# Fitting a nanobody to a bacterial carrier domain

The surface this nanobody covers is a patch of short helices and loops, where aromatic and other oily side chains lie among acidic ones. It belongs to a carrier domain-containing protein from a Bacteroidota bacterium. Every structure and binding effect here is computed rather than measured, so any of them may be mistaken.

The target sequence: MSDKLKIEEALFAYVKENTYKETDSLTADTMLFVEGIFDSMGFALLLDHLEEAFGVSPDDDDLVEENFESINAIVAFIEKKRLSDS

The starting nanobody: QVKLEESGGGLVQAGRSLRLSCAASEHNVKILNMGWFRQAPGKERESVAVIMVVSRQTSYADSVKGRFTISRDNAKKTLYLQMNSLKPEDTAVYYCAAQLVRSREFDSWGQGTQVTVSS

Co-folded model of the target and the binder:
């Protein structure tokens, strides 16, 4: 619970600082790629950020839409990856 | 670098369809984009279609929009190009290509597969 909320808050801050799109309507369910919040370069930078901030390095099999499409998806992915790596 | 193997090329009458496939055979590589490129004799290689792997968002050359569809089966790591309403102008060697997450450009290329469209 507490860790999930901290991860979510950190991702909100990251997304807001790393897009040229307006983020006033950003929610944890906003579709980051469909809405143009991130493009392919934004995704590459996000992966670097996940390793730096959360110690998570996705495998090639992890690179699927459901893991990264929204802040909620990324939070769930981080939590899942930490459990399997611990 | 990732090893890419194309298949599905051949000789086909104008107006018909072909489906190209491209398998990525290496594990533990993070692919950002995959694409199909083509090169006719004496011409420069040109982009045909690109897909962003994680989002499945696509882009197409104007000359193929509405006729060609790029897709990827992420579980099989196989890239497809459905080519409908083929024209003689589509005759070329078609290349599968990948851009890894840390690359600035497409840097992994298949050997190419010939597509010949007869009138």
């Amino acid at each position: 619970m507490s860790d999930k909320l901290k991860i979510e808050e950190a991702l909100f801050a990251y997304v807001k600082e790393n897009t040229y799109k307006e983020t006033d309507s950003l929610t944890a369910d906003t579709m980051l790629f469909v809405e143009g919040i991130f493009d392919s370069m934004g995704f590459a930078l996000l992966l670097d950020h996940l390793e730096e901030a959360f110690g998570v390095s996705p495998d090639d099999d992890d690179l699927v839409e459901e893991n990264f499409e929204s802040i909620n998806a990324i939070v769930a992915f981080i939590e899942k990856k930490r459990l399997s790596d611990s | 670098q990732v090893k890419l193997e194309e298949s599905g090329g051949g000789l086909v009458q104008a107006g018909r369809s072909l489906r190209l496939s491209c398998a990525a055979s290496e594990h533990n590589v993070k692919i950002l984009n995959m694409g199909w490129f083509r090169q006719a004799p004496g011409k420069e290689r040109e982009s045909v279609a690109v897909i962003m792997v994680v989002s499945r968002q696509t882009s197409y050359a104007d000359s193929v929009k509405g006729r060609f569809t790029i897709s990827r089966d992420n579980a099989k790591k196989t890239l497809y190009l459905q080519m409908n309403s083929l024209k003689p102008e589509d005759t070329a060697v078609y290349y599968c290509a990948a851009q890894l997450v840390r690359s600035r450009e497409f840097d992994s290329w298949g050997q190419g597969t010939q597509v010949t469209v007869s009138s």

Numbering runs sequentially along each chain, with no antibody scheme. At the start, the binder's CDR2 loop lies over target F33, S40 and F43, CDR1 reaches target P58, D60 and L63, and CDR3 touches target A44 and L47. Each variant edits the binder and is compared with the best design so far.

## 1. What does M52→G do in CDR2?

It is predicted to strengthen binding, and it is kept. Methionine rests against target F33, D39, S40 and F43, whereas glycine only grazes S40. Binder Q57 stops packing against target F33, but binder N33 and S55 gain hydrogen bonds to S40, and binder L32 reaches target A44. Removing the side chain may let these neighbours settle closer.

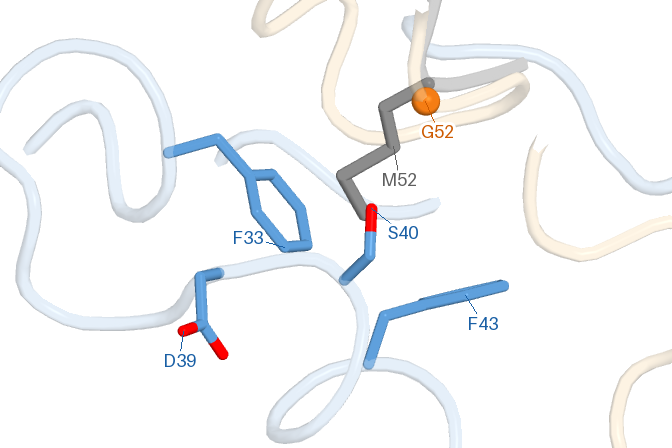
M52→G beside target F33, D39, S40 and F43, with the old side chain gray, the new one orange and target residues blue. These views use one predicted model apiece and draw its polar contacts as dashes; the text goes by what most predictions agree on, which may be fewer bonds.

## 2. How does K30→Q + G52→F fare?

The pair is predicted to bind better, and both edits carry forward. Phenylalanine restores the contacts with target F33, D39, S40 and F43, and a flat ring plausibly suits those aromatic neighbours. In CDR1, glutamine loses lysine's hydrogen bond to target S57 but holds the P58 backbone and L63. Binder N28 and S55 also lose hydrogen bonds. Neither edit can take the credit alone.

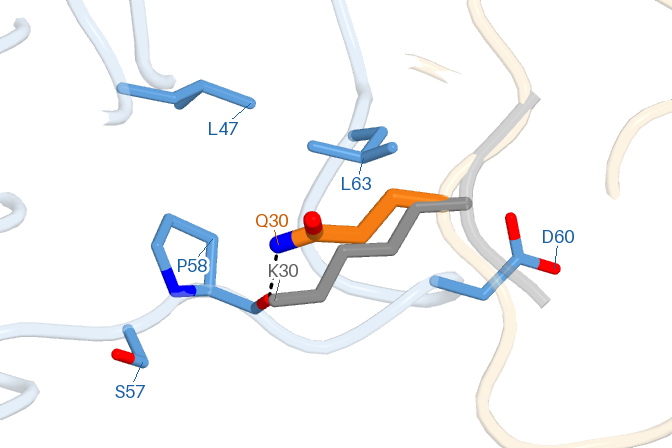
K30→Q near target S57, P58 and L63.

## 3. What happens with F52→L + R102→K?

Predicted binding is far weaker. The edits replace both the ring and a CDR3 arginine that forms salt bridges with target D48 and E51. No reliable pose emerges, so the new contacts are unknown.

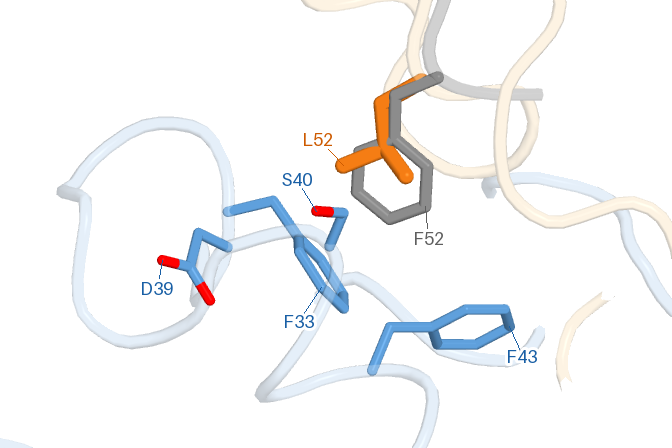
F52→L near target F33, D39, S40 and F43.

## 4. How does F52→M + V101→M compare?

This variant scores far below the best design so far. M52 still touches target F33, S40 and F43, but not D39. In CDR3, M101 keeps target L47 and trades A44 for F43. Binder Q57 loses its hydrogen bond to the target F33 backbone, and binder R102 its salt bridge to E51. Two flexible chains may fit less snugly, though either could be responsible.

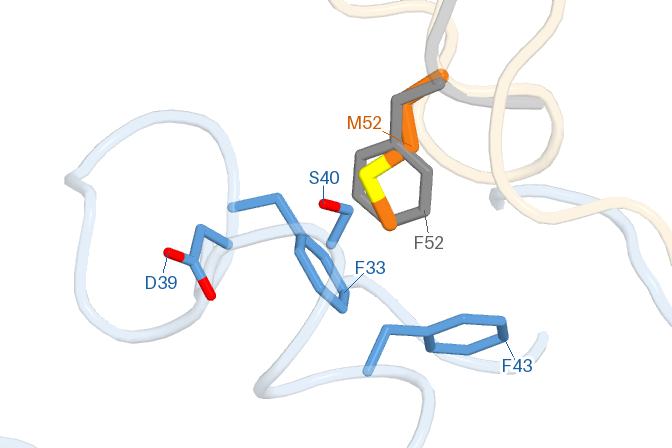
F52→M near target F33, S40 and F43.

## 5. What about V29→Y + F52→L?

The combination is predicted to bind much worse. V29, in CDR1, only brushes target D60, so the larger known contact at stake is the ring's. With no dependable pose, the tyrosine's role cannot be read.

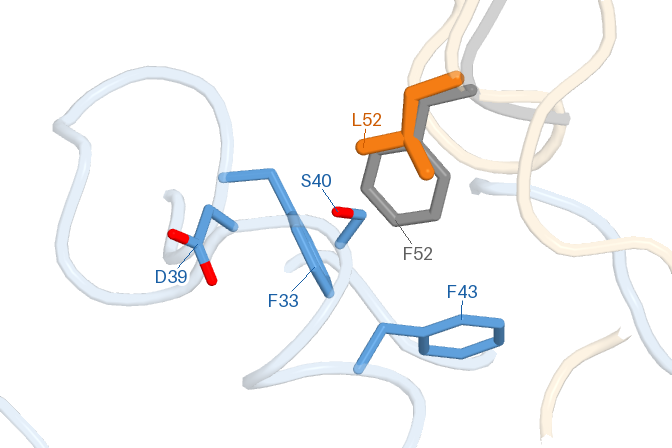
F52→L beside target F33 and F43.

## 6. What does F52→L do alone?

It is predicted to diminish binding sharply, again without a reliable pose. Leucine is oily too, but its branched shape may be a poor match for the space by target F33 and F43. This edit is enough to account for variants 3 and 5, which therefore say little about their other edits.

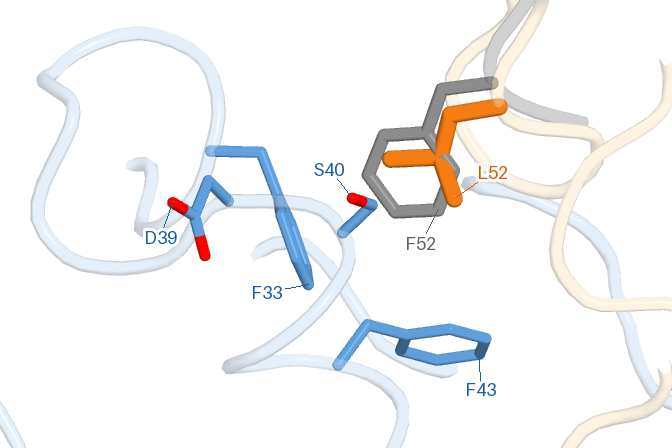
F52→L with target F33, D39, S40 and F43.

## 7. Does R56→K make a difference?

Predicted binding is about the same, and arginine stays. This CDR2 residue pairs with target E65 in the starting design, but by now neither arginine nor lysine holds a steady contact.

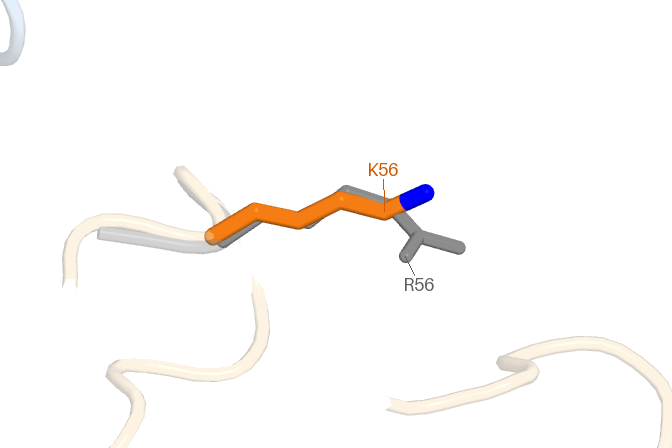
R56→K, with no target residue close enough to draw.

## 8. Where does L32→F + F52→Y lead?

It leads to far weaker predicted binding and no trustworthy pose. L32, in CDR1, lies against target S40 and A44, while F52 also touches S40. A bulkier residue at 32 or an added hydroxyl at 52 could crowd this helix, but the two are not separated.

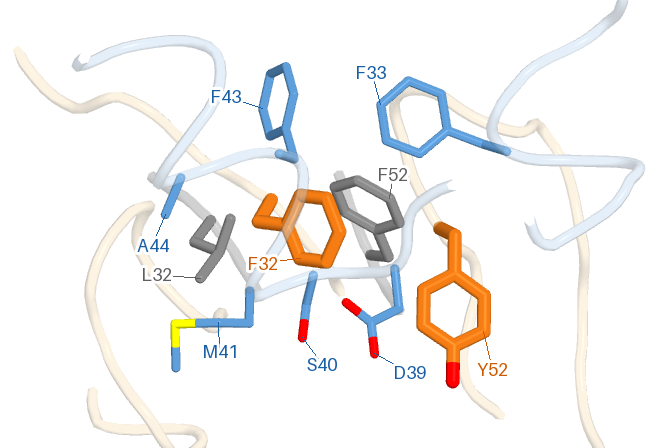
L32→F + F52→Y around target F33, S40, F43 and A44.

## 9. Does V29→N change anything?

The variant scores about level with the best design so far, so valine remains. Both side chains barely reach target D60, which suggests that polarity matters little at this edge.

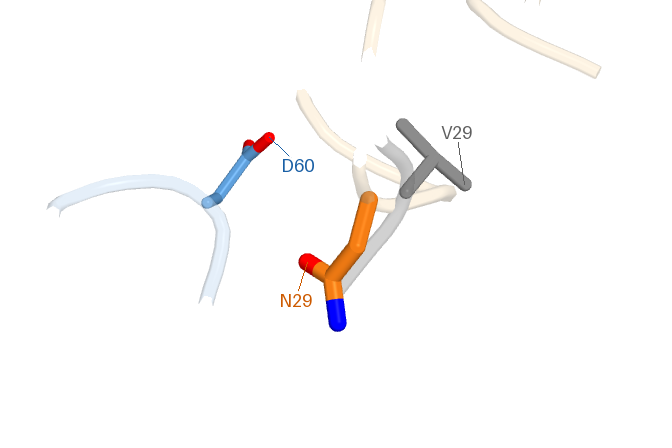
V29→N near target D60.

## 10. What comes of S55→T + Q99→A?

Together they are predicted to boost binding, and both are kept. Threonine, with its extra methyl group, holds serine's contact with target F33 and adds E65. CDR3 position 99 has no steady contact before or after.

Binder V54 gains target V64 and E65, and binder R104 gains A44, while F52 loses target D39 and R102 loses its salt bridges to D48 and E51. Closer packing may outweigh the lost charge pairs, but each edit's share is unknown.

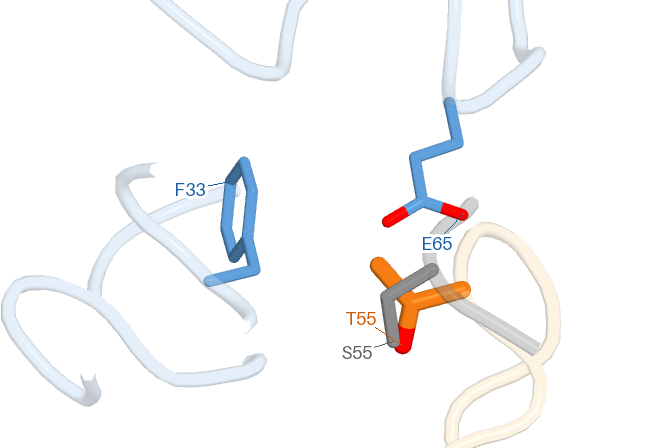
S55→T beside target F33 and E65.

## 11. What is the effect of Q30→R?

Predicted binding hardly moves, and glutamine stays. Arginine keeps the hydrogen bond to the target P58 backbone and the L63 contact, and also lies against D59 and D60. It forms no salt bridge with either, which may be why the charge brings no clear gain.

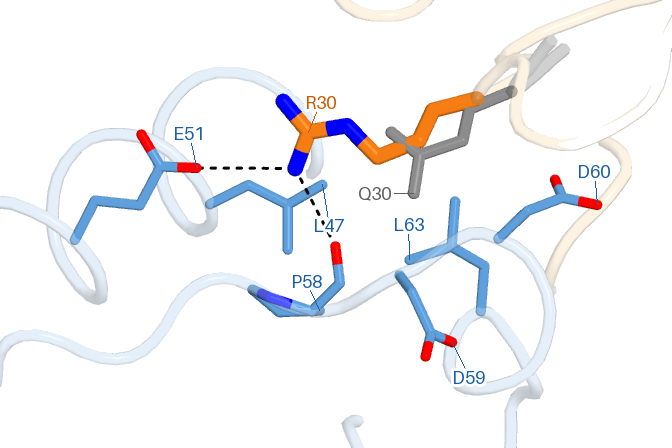
Q30→R near target P58, D59, D60 and L63.

## 12. How does F52→V turn out?

Valine is predicted to weaken binding greatly and gives no reliable pose. The ring it replaces touches target F33, S40 and F43. Size alone is an unlikely explanation, since glycine scores above methionine in variant 1. A branched chain may neither fill the space nor let neighbours close in.

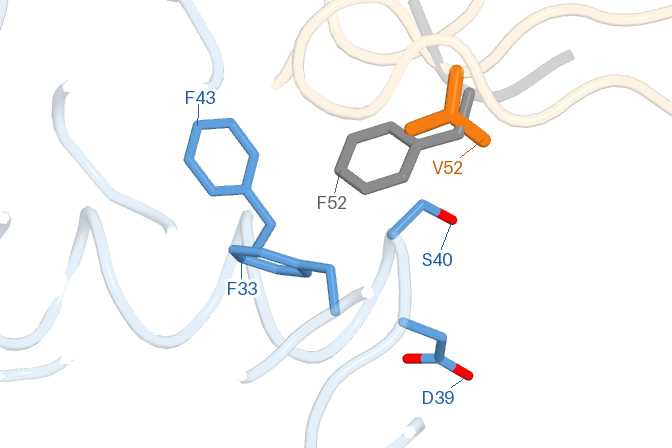
F52→V near target F33, S40 and F43.

## 13. What does V54→L do in CDR2?

Leucine is predicted to bind better and joins the best design so far. It retains valine's contacts with target F43, L63, V64 and E65 and also reaches F33, while binder F52 regains target D39. The longer side chain seems to span this oily patch more fully.

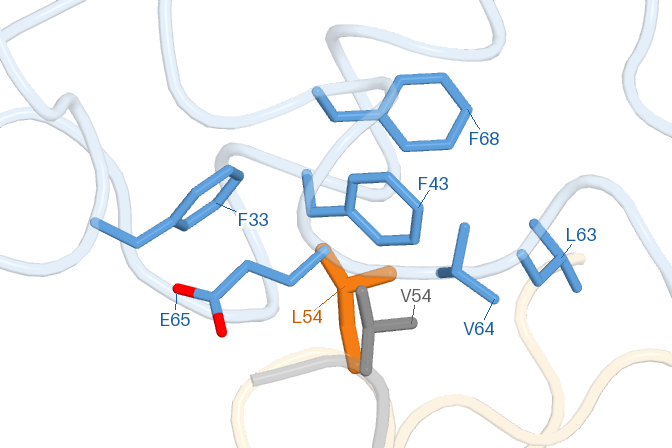
V54→L among target F33, F43, L63, V64 and E65.

## 14. And F52→L + R104→A?

This variant scores far below the best design so far, with no dependable pose. In CDR3, R104 rests on target M41 and A44 and forms a salt bridge with D48, which alanine cannot do. Since F52→L is so costly alone, the arginine's value stays unclear.

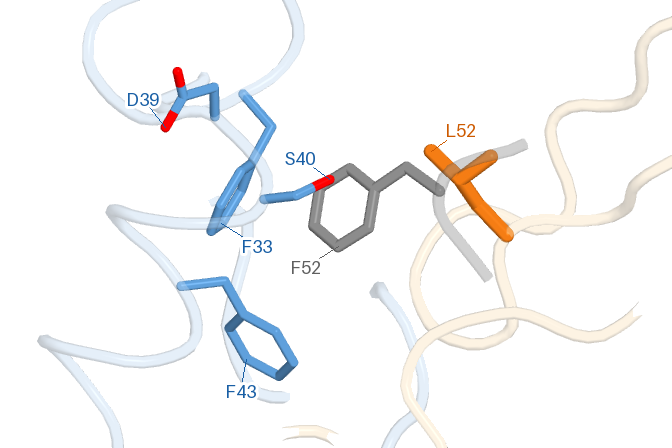
F52→L next to target F33, D39, S40 and F43.

## 15. How does F52→V + R104→K perform?

Predicted binding is much weaker. Lysine preserves arginine's contacts with target M41, A44 and D48, whereas valine touches only S40. Binder Q57 loses its hydrogen bond to the target F33 backbone. Binder K77 gains a salt bridge to target D60, and V101 gains A44 and L47, without making up the loss. Given variant 12, valine is the likelier cause.

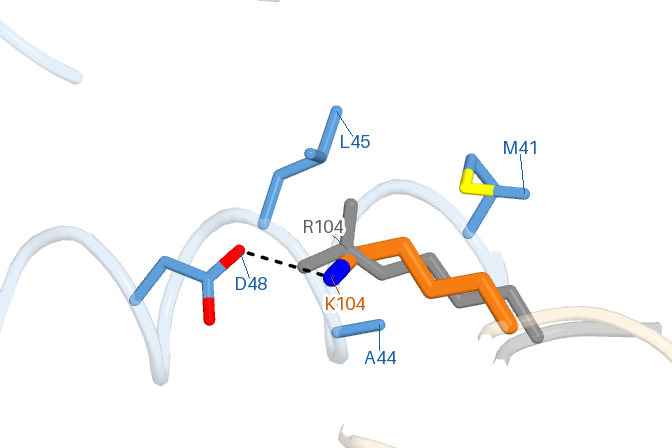
R104→K near target M41, A44 and D48.

## 16. What follows from F52→S + T55→Y?

The pair is predicted to bind far worse. Tyrosine keeps threonine's contacts with target F33 and E65 and adds hydrogen bonds to the backbone of E65 and E69. Serine, however, only skims target S40, and binder L54 loses target F33. A ring at 55 apparently cannot stand in for one at 52.

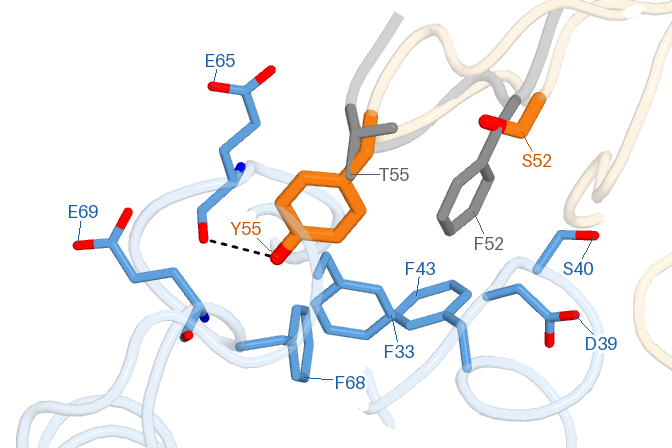
F52→S + T55→Y around target F33, S40, E65 and E69.

## 17. What happens with N33→Y + F52→D?

These edits are predicted to diminish binding greatly, and the pose shifts. Tyrosine in CDR1 replaces asparagine's hydrogen bond to target S40 with packing. Aspartate hydrogen-bonds to S40, but gives up target F33 and F43 and sits near D39, where like charges probably repel. Binder Q30 lets go of target P58, and binder L54 of L63 and V64.

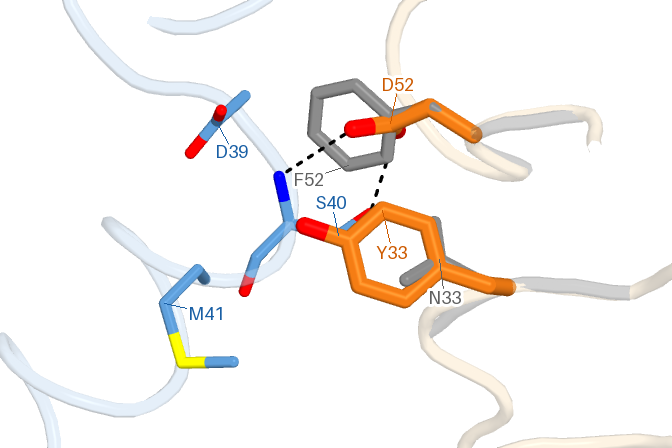
N33→Y + F52→D near target D39, S40 and M41, with the old binder laid onto the new pose.

## What this target wants

The best design overall is variant 13, which differs from the start by K30→Q + M52→F + V54→L + S55→T + Q99→A. It is predicted to bind far better than the starting nanobody, with a confidently modelled interface.

Its sequence: QVKLEESGGGLVQAGRSLRLSCAASEHNVQILNMGWFRQAPGKERESVAVIFVLTRQTSYADSVKGRFTISRDNAKKTLYLQMNSLKPEDTAVYYCAAALVRSREFDSWGQGTQVTVSS

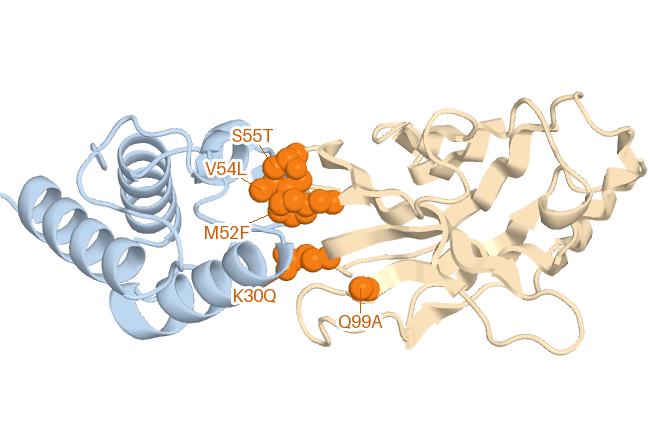
The final complex, with the target pale blue, the binder pale orange and side chains that differ from the start as orange spheres.

The predictions favor an oily CDR2 centre against target F33 and F43: phenylalanine at binder position 52 and leucine at 54, which extends to target L63 and V64. Threonine at 55 and alanine at 99 are favored as a pair.

Around that centre, the model has binder L32 on target S40 and A44, with hydrogen bonds from binder N33 to target S40 and from binder Q57 to the target F33 backbone. Glutamine or arginine at 30 holds the target P58 backbone, and a long positive side chain at 104 pairs with target D48, though its worth is never tested alone. Positions 29 and 56 tolerate the single edits tried.

Above all, the predictions argue against replacing F52. Leucine and valine are each heavily disfavored alone, and methionine, tyrosine, serine and aspartate all score far lower in the combinations tried. New hydrogen bonds or salt bridges do not compensate for the missing ring in any of these variants.